# Design review: a minibinder against a MaoC-like dehydratase domain

The target was the N-terminal of MaoC-like dehydratase domain-containing protein from Alphaproteobacteria.

Target sequence: MFVFETFEPGKIIGSRTLVLGPDLIEKWLGLFPADRDGDTMPPGMMAAVYIRAYSDILVPRPPGNVHGQQLFTVNRMPKIGDELITDLRCEGKELKGERRWVRFGSETRRADGELMFSGLMTTLWAK

Starting minibinder: MAERIRMSLEFDEDEDAWFIVMEDEDGDEQRYKIDPSDLEGIVDDDDDPDDVLDRGSDEVIDSFFLNVID

Predicted structure:
């Protein structure tokens, strides 16, 4: 169980690979056809790539966590077919009264190592 | 020169629906409506959106993205 005590600031928590295959892209575009961006990953899927990694890495986690602020910094959007590796790190944590704040940092790279985008998410951790 | 994009979860009272909202530094938004069927068992029609945002936003965001991208 990932609880507040578990997190160590500065430590890599885990990594997940996602192949940005055509089937996955068309599943997204079936819901959001206006998000198509040529041979480039649809913009909304940047959040999907991050959340998939977050959810796969932080298992099990308690119910009742609250996503606070999420900020992405984009160097380059991936292309359809790219193999993406997302690393998740604890950037810091703070106990403010009874509220357990955890900051998660992420970096999503192509398999060749080129950084595509990174994220910073502040989360209120339930326990 | 890297682009910054903020993601948030919002409830739209006019559409009576939840959205993932992605906003760039210029204030331009892209909005992704969450199908209510993706929220079955997580959010009831009677739930107060503010309560969902305070206690259930992780589950809403996870359910949406995990249902549309595996």
């Amino acid at each position: 169980m990932f609880v507040f005590e578990t997190f160590e600031p500065g430590k890599i928590i885990g990594s997940r690979t996602l192949v940005l295959g055509p089937d996955l892209i068309e599943k997204w575009l079936g819901l959001f056809p206006a998000d198509r961006d040529g041979d480039t990953m649809p913009p909304g899927m940047m959040a999907a790539v991050y959340i998939r990694a977050y959810s796969d890495i932080l298992v099990p986690r308690p119910p009742g966590n609250v996503h606070g602020q999420q900020l992405f910094t984009v160097n380059r959007m991936p292309k359809i077919g790219d193999e993406l590796i997302t690393d998740l790190r604890c950037e810091g944590k703070e106990l403010k009264g009874e509220r357990r704040w955890v900051r998660f940092g992420s970096e999503t790279r192509r398999a060749d190592g080129e950084l595509m985008f990174s994220g910073l998410m502040t989360t209120l951790w339930a326990k | 020169m890297a682009e910054r994009i903020r993601m948030s979860l919002e409830f739209d009272e006019d559409e009576d629906a939840w959205f993932i909202v992605m906003e760039d530094e210029d204030g331009d938004e892209q909005r992704y409506k969450i199908d209510p069927s993706d929220l079955e068992g997580i959010v009831d029609d009677d739930d107060d959106p503010d309560d969902v945002l305070d206690r259930g936003s992780d589950e809403v965001i996870d359910s949406f993205f995990l249902n549309v991208i595996d």

All structures and binding effects here were computed, and only experiments could confirm them.

## Gln30Lys + Tyr32Arg + Glu59Gln

On the binder's third strand, Gln30 rested against the target's Pro43, while Tyr32 packed on Trp28, Phe32, Asp35 and Gly44 and hydrogen-bonded to Asp35 and the Gly44 backbone. In the binder's helix, Glu59 bonded to the backbone of target Gly64.

The design was predicted to bind far more weakly than the start, and it could not be placed reliably on the target. Losing the tyrosine's combination of ring and hydroxyl was a plausible cause, though the replacements were not tested separately.

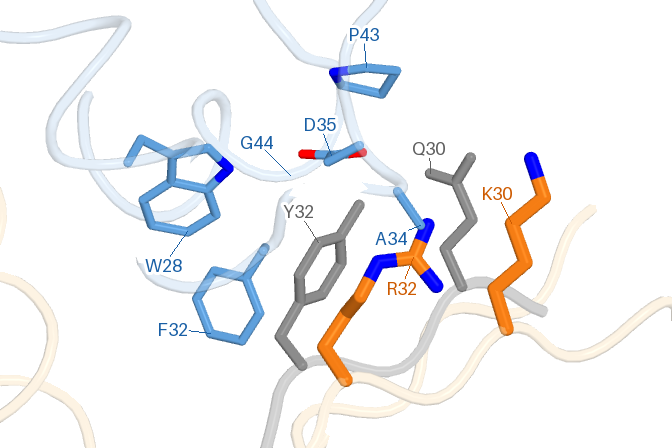
Tyr32Arg and Gln30Lys near target Trp28, Phe32, Asp35 and Pro43, with old side chains gray, new ones orange and target residues blue. Each close-up shows one of several predicted models, with close polar atoms joined by dashes; only those that persist from model to model count as bonds in the text.

## Lys33Gly + Phe64Gln + Phe65Asn

Binder Lys33, on the third strand, only grazed the target's Phe32. In the helix, Phe64 packed against that ring, and Phe65 lay among target Trp28, Ala47, Ala48 and Ile51.

Computed binding went down sharply, leaving no trustworthy model of the complex. Polar amides probably made poor partners for this hydrophobic patch, and glycine may also have loosened the strand.

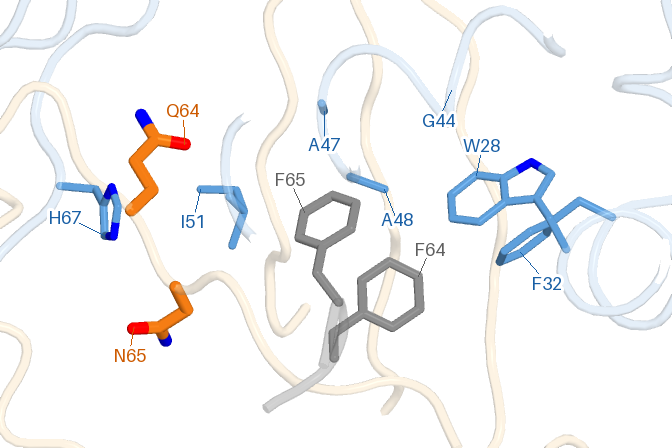
Phe65Asn and Phe64Gln, laid onto the earlier design's pose, near target Trp28, Phe32, Ala47, Ala48 and Ile51.

## Asp58Ser + Phe64Leu + Phe65Asn

Besides the two phenylalanines, this design changed the helix's Asp58, which hydrogen-bonded to target Tyr54 and His67, formed a salt bridge with Arg61 and paired backbones with Asn65.

The predicted effect was strongly negative, and the binding mode was again uncertain. Serine could not supply the salt bridge, but the repeated Phe65Asn might have been damaging enough alone.

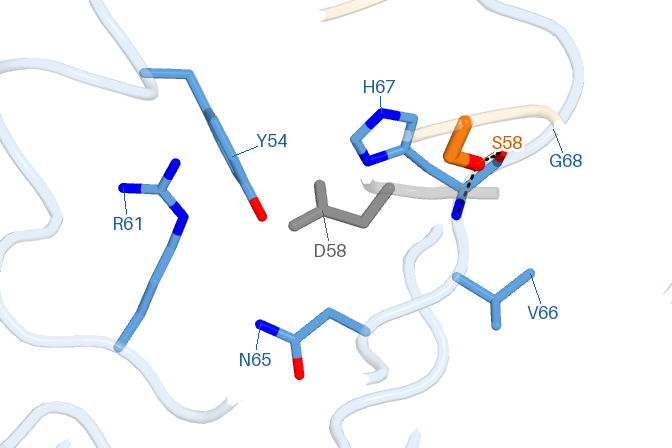
Asp58Ser beside target Tyr54, Arg61, Asn65 and His67.

## Arg4Lys + Tyr32Trp + Ser57Gln

Arg4, on the binder's first strand, brushed target Leu71, Phe72 and Thr73. Tyr32 sat between target Trp28 and Asp35, and Ser57 in the helix bonded to the target's His67 backbone.

Together the replacements were predicted to diminish binding greatly. Lys4 remained peripheral, and Gln57 traded the hydrogen bond for packing on target Val66. Trp32 touched target Phe32, Ala34 and Asp35 but lost the tyrosine's hydrogen bonds and its reach to Trp28 and Gly44, suggesting that a larger ring could not substitute for a well-placed hydroxyl.

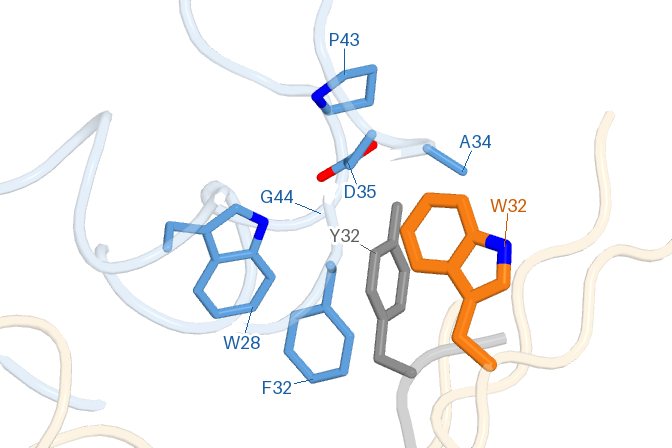
Tyr32Trp among target Trp28, Phe32, Ala34, Asp35 and Gly44.

## Phe65Leu

This replacement changed only the binder ring that packed on target Trp28, Ala47, Ala48 and Ile51.

Computed binding fell steeply. Leucine reached the same residues, but the binder shifted and its first strand slipped register: Glu3 paired with target Phe72 instead of Val74, and Ile5 lost its backbone pairing. The phenylalanine's size and flat shape seemed to help seat the whole binder.

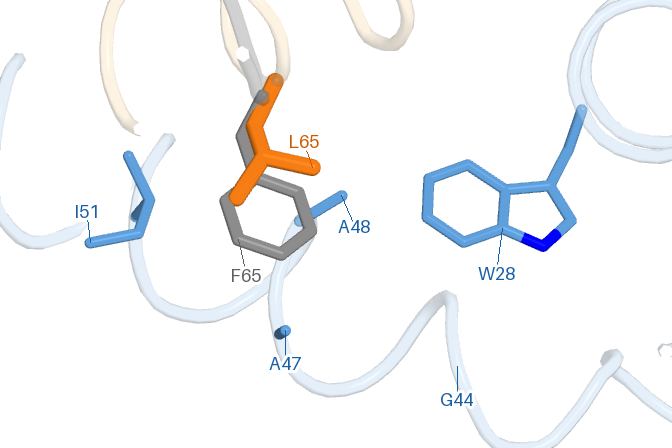
Phe65Leu against target Trp28, Ala47, Ala48 and Ile51.

## Glu3Met + Tyr32Leu + Phe64Met

Binder Glu3 paired through its backbone with target Val74. Tyr32 bonded to target Asp35 and Gly44, and Phe64 leaned on target Phe32.

This design was predicted to bind more weakly. Met3 kept the pairing, as expected for a main-chain interaction. Leu32, like tryptophan, touched target Phe32, Ala34 and Asp35 without hydrogen bonds, and Met64 found no stable partner. Either lost ring could have accounted for the decline.

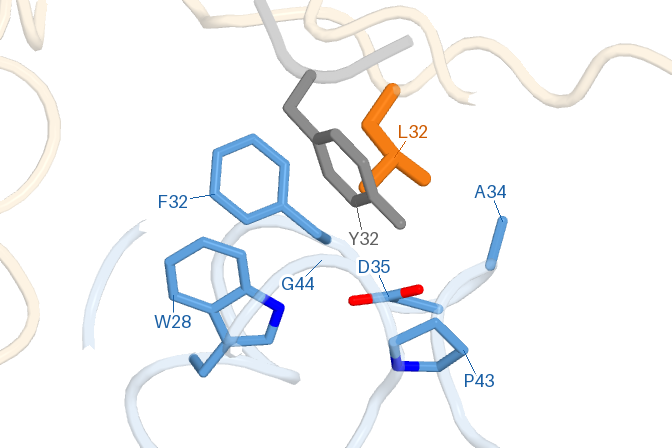
Tyr32Leu near target Trp28, Phe32, Ala34 and Asp35.

## Phe64Tyr

Here a hydroxyl was added to the binder ring that rested on target Phe32.

The predicted effect was large and negative, with no dependable placement of the binder. The hydroxyl may have lacked room or a bonding partner, but there were no reliable contacts to check this against.

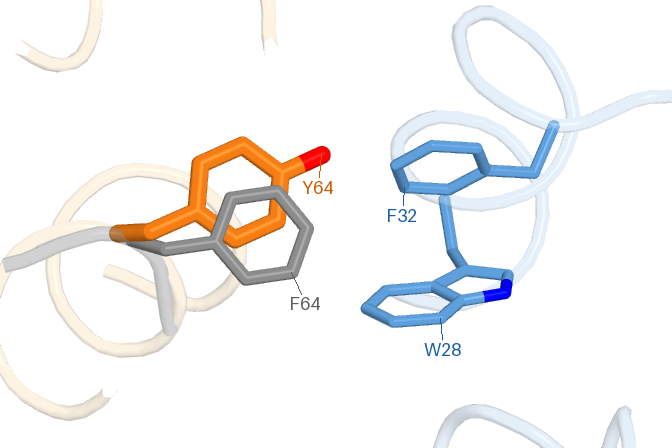
Phe64Tyr beside target Trp28 and Phe32.

## Val68Ala

Val68, near the end of the binder's helix, packed on target Trp28 and Leu31.

The replacement was predicted to boost binding, and this design displaced the start as the running best. Alanine retained only the Trp28 contact, and binder Met7 lost touch with target Ala47, so the contacts did not explain the gain. Alanine's greater preference for helices may have contributed.

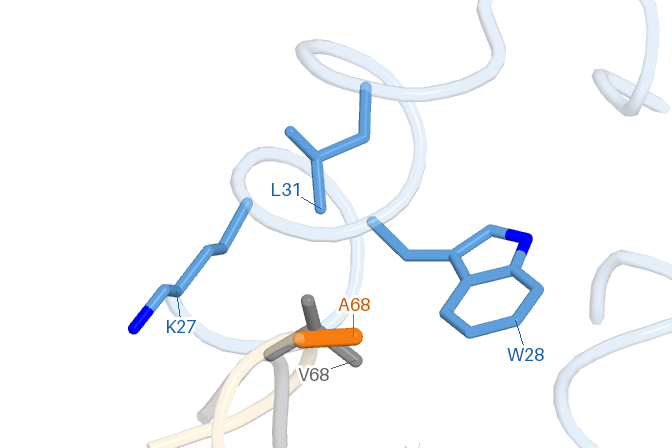
Val68Ala near target Lys27, Trp28 and Leu31.

## Ile61Lys

The binder's Ile61 extended from the helix onto target Ile51 and His67.

Against the new running best, computed binding dropped a long way. Lysine left Ile51 and only skimmed His67, while binder Tyr32 lost its packing on target Trp28. A flexible, charged side chain probably could not replace the isoleucine's compact hydrophobic surface.

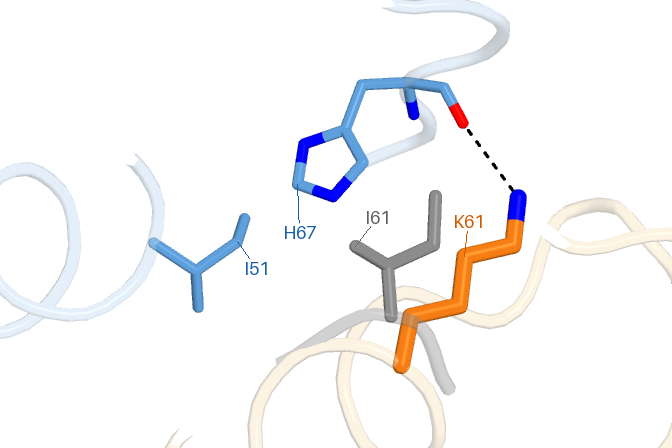
Ile61Lys beside target Ile51 and His67.

## Ala2Phe + Ile61Asn + Ile69Gln

Ala2, at the binder's N-terminus, lightly touched target Thr73, Val74 and Asn75. Ile61 covered target Ile51 and His67, and Ile69, at the helix end, packed on target Ala48 and Arg52.

The design was predicted to bind much more weakly and had no reliable bound arrangement. That agreed with a need for nonpolar packing at binder position 61, although the other replacements could have shared the cost.

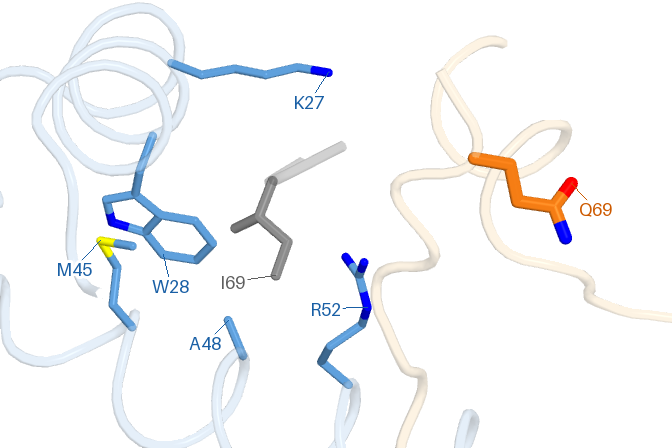
Ile69Gln, laid onto the earlier design's pose, near target Trp28, Ala48 and Arg52.

## Met22Phe + Gln30Ile + Asp62Glu

Met22, on the binder's second strand, packed on target Gly44 and Ala47, and Gln30 on target Pro43. From the helix, Asp62 hydrogen-bonded to target Ser55 and formed a salt bridge with Arg61.

Computed binding went up, and all three replacements joined Val68Ala in the running best. Each kept its partners; Glu62 added packing on Ser55, and binder Met7 gained contact with target Phe72. Phenylalanine and isoleucine suit strands and may have covered the small nonpolar target residues better, but no single replacement could be credited.

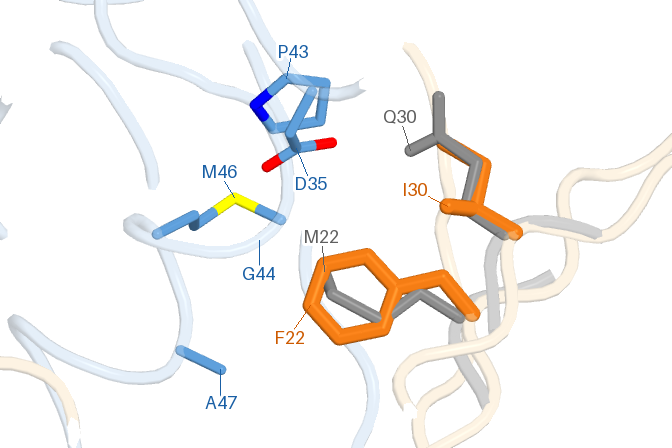
Met22Phe and Gln30Ile near target Pro43, Gly44 and Ala47.

## Ser57Asn + Glu59Val + Ile69Ser

Binder Ser57 bonded to the target's His67 backbone, Glu59 by now only grazed target Pro63 and Gly64, and Ile69 packed on target Ala48 and Arg52.

The predicted effect was negative. Asn57 kept its bond and added backbone pairing with target Asn65 and packing on Val66 and His67. Val59 made no lasting contact, and Ser69 hydrogen-bonded to Arg52 but left Ala48. The new polar contacts may not have repaid the lost hydrophobic packing or valine's poorer fit in a helix.

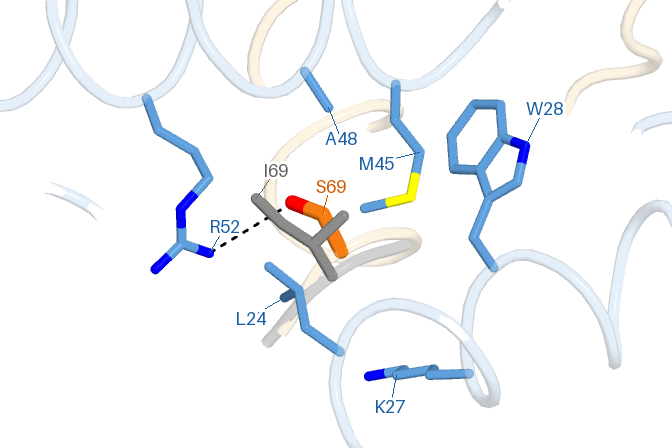
Ile69Ser near target Ala48 and Arg52.

## Phe65Val

The binder's Phe65 still spanned target Trp28, Ala47, Ala48 and Ile51.

Valine was predicted to diminish binding. It reached only Ala48 and Ile51, and neighboring binder Leu66 lost contact with target Arg52. As with leucine, a smaller aliphatic group apparently could not stand in for the ring. The penalty was milder than leucine's, but the parent designs differed.

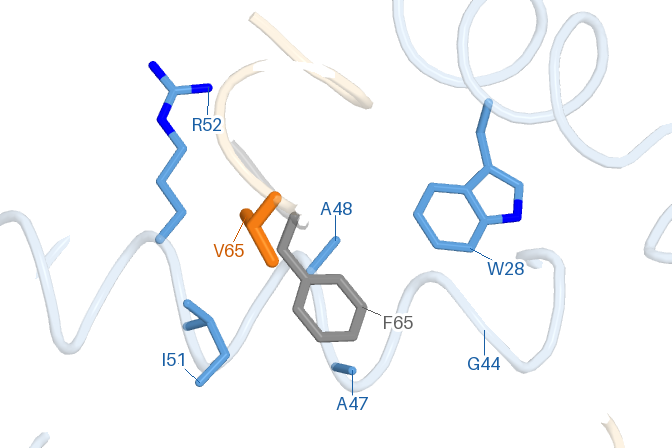
Phe65Val near target Trp28, Ala47, Ala48 and Ile51.

## Ala2Pro + Asp54Ala + Gly56Lys

Binder Ala2 lay loosely beside target Thr73, Val74 and Asn75. In the helix, Asp54 brushed target Val66, and Gly56 had no regular partner.

This design was predicted to bind more tightly and became the running best, with all three replacements carried forward. Pro2 packed on Thr73, while Ala54 and Lys56 stayed as uninvolved as their predecessors. The gain could have come from that packing or from a steadier helix, since alanine and lysine favor helices more than aspartate and glycine do.

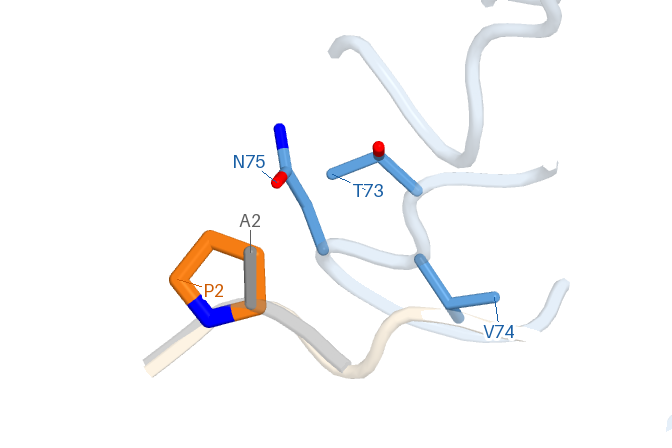
Ala2Pro beside target Thr73, Val74 and Asn75.

## Arg6Trp + Arg55Thr + Asp58Glu

Arg6, on the binder's first strand, hydrogen-bonded to target Gln69. Arg55 in the helix skimmed target Gly64, Asn65 and Val66, and Asp58 engaged target Tyr54, Arg61 and Asn65.

Computed binding was essentially unchanged, so the running best stayed. Trp6 exchanged the hydrogen bond for packing on target Leu71, and Thr55 remained marginal. Glu58 preserved the salt bridge and hydrogen-bonded to Tyr54 and Asn65, suggesting that either acid could serve there.

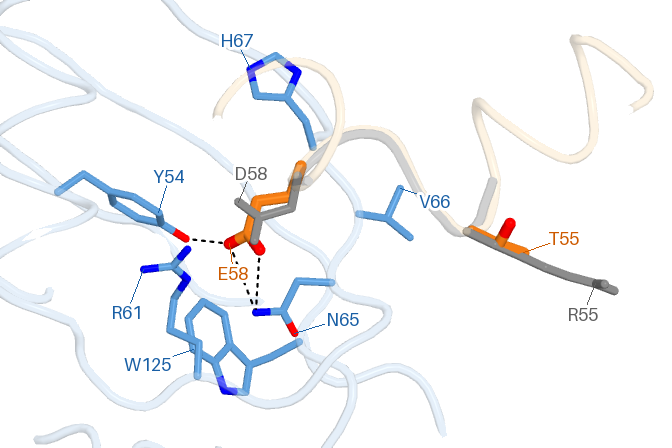
Asp58Glu and Arg55Thr near target Tyr54, Arg61, Asn65 and Val66.

## Arg4Lys + Arg6Trp + Ser37Ala

Binder Arg4 lightly touched target Leu71 through Thr73, Arg6 bonded to target Gln69, and Ser37 sat in a loop without a steady target contact.

The predicted effect was neutral, and the replacements were not kept. Lys4 packed on Leu71, Trp6 on Gln69 and Leu71, and Ala37 made no contact. The added packing may simply have offset the lost hydrogen bond.

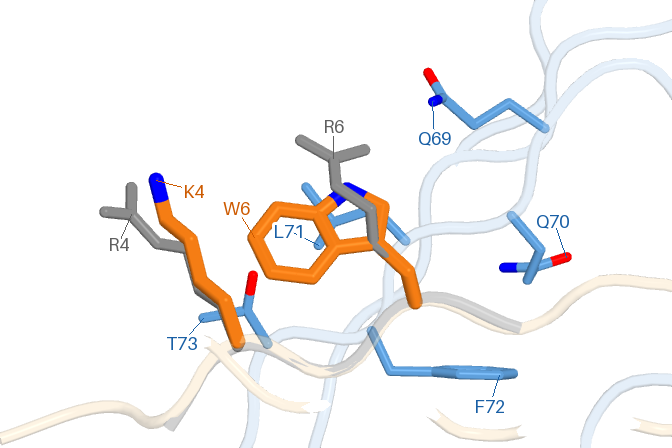
Arg6Trp and Arg4Lys along target Gln69, Leu71 and Thr73.

## The final design

The best design overall carried Ala2Pro + Met22Phe + Gln30Ile + Asp54Ala + Gly56Lys + Asp62Glu + Val68Ala. It was predicted to bind far more tightly than the start, through a confidently modelled interface.

Final sequence: MPERIRMSLEFDEDEDAWFIVFEDEDGDEIRYKIDPSDLEGIVDDDDDPDDVLARKSDEVIESFFLNAID

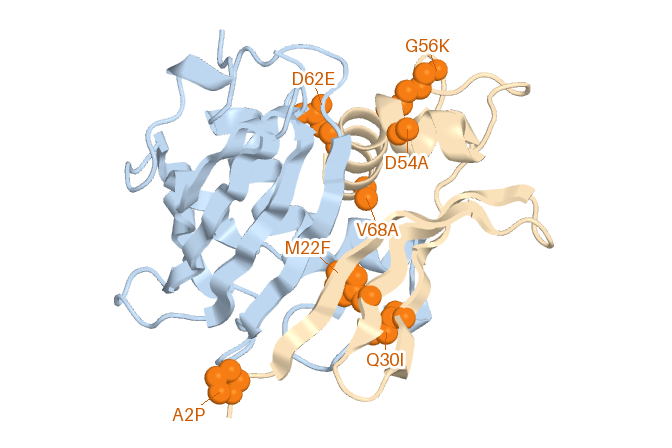
The final complex, with the target pale blue, the binder pale orange and side chains that differ from the start as orange spheres.

## What the predictions favored

The predictions favored a hydrophobic helix face against target Trp28, Phe32, Ala47, Ala48 and Ile51, with phenylalanine at binder positions 64 and 65 and isoleucine at 61. Single replacements supported all three, arguing against tyrosine at 64, smaller aliphatic groups at 65 and lysine at 61. Alanine was preferred to valine at 68.

The remaining preferences rested on combined replacements and modelled contacts. On the binder, they pointed to tyrosine at 32 for target Asp35 and Gly44, acids at 58 and 62 for target Arg61, and nonpolar side chains at 22, 30 and 69. The first strand held target Gln70, Phe72 and Val74 through backbone bonds, and its side chains at 4 and 6 appeared to tolerate change.

The changes to avoid were those that disturbed this strand register, removed Tyr32's hydrogen bonds or put polar groups on the helix's hydrophobic face. Added contacts alone did not ensure tighter predicted binding.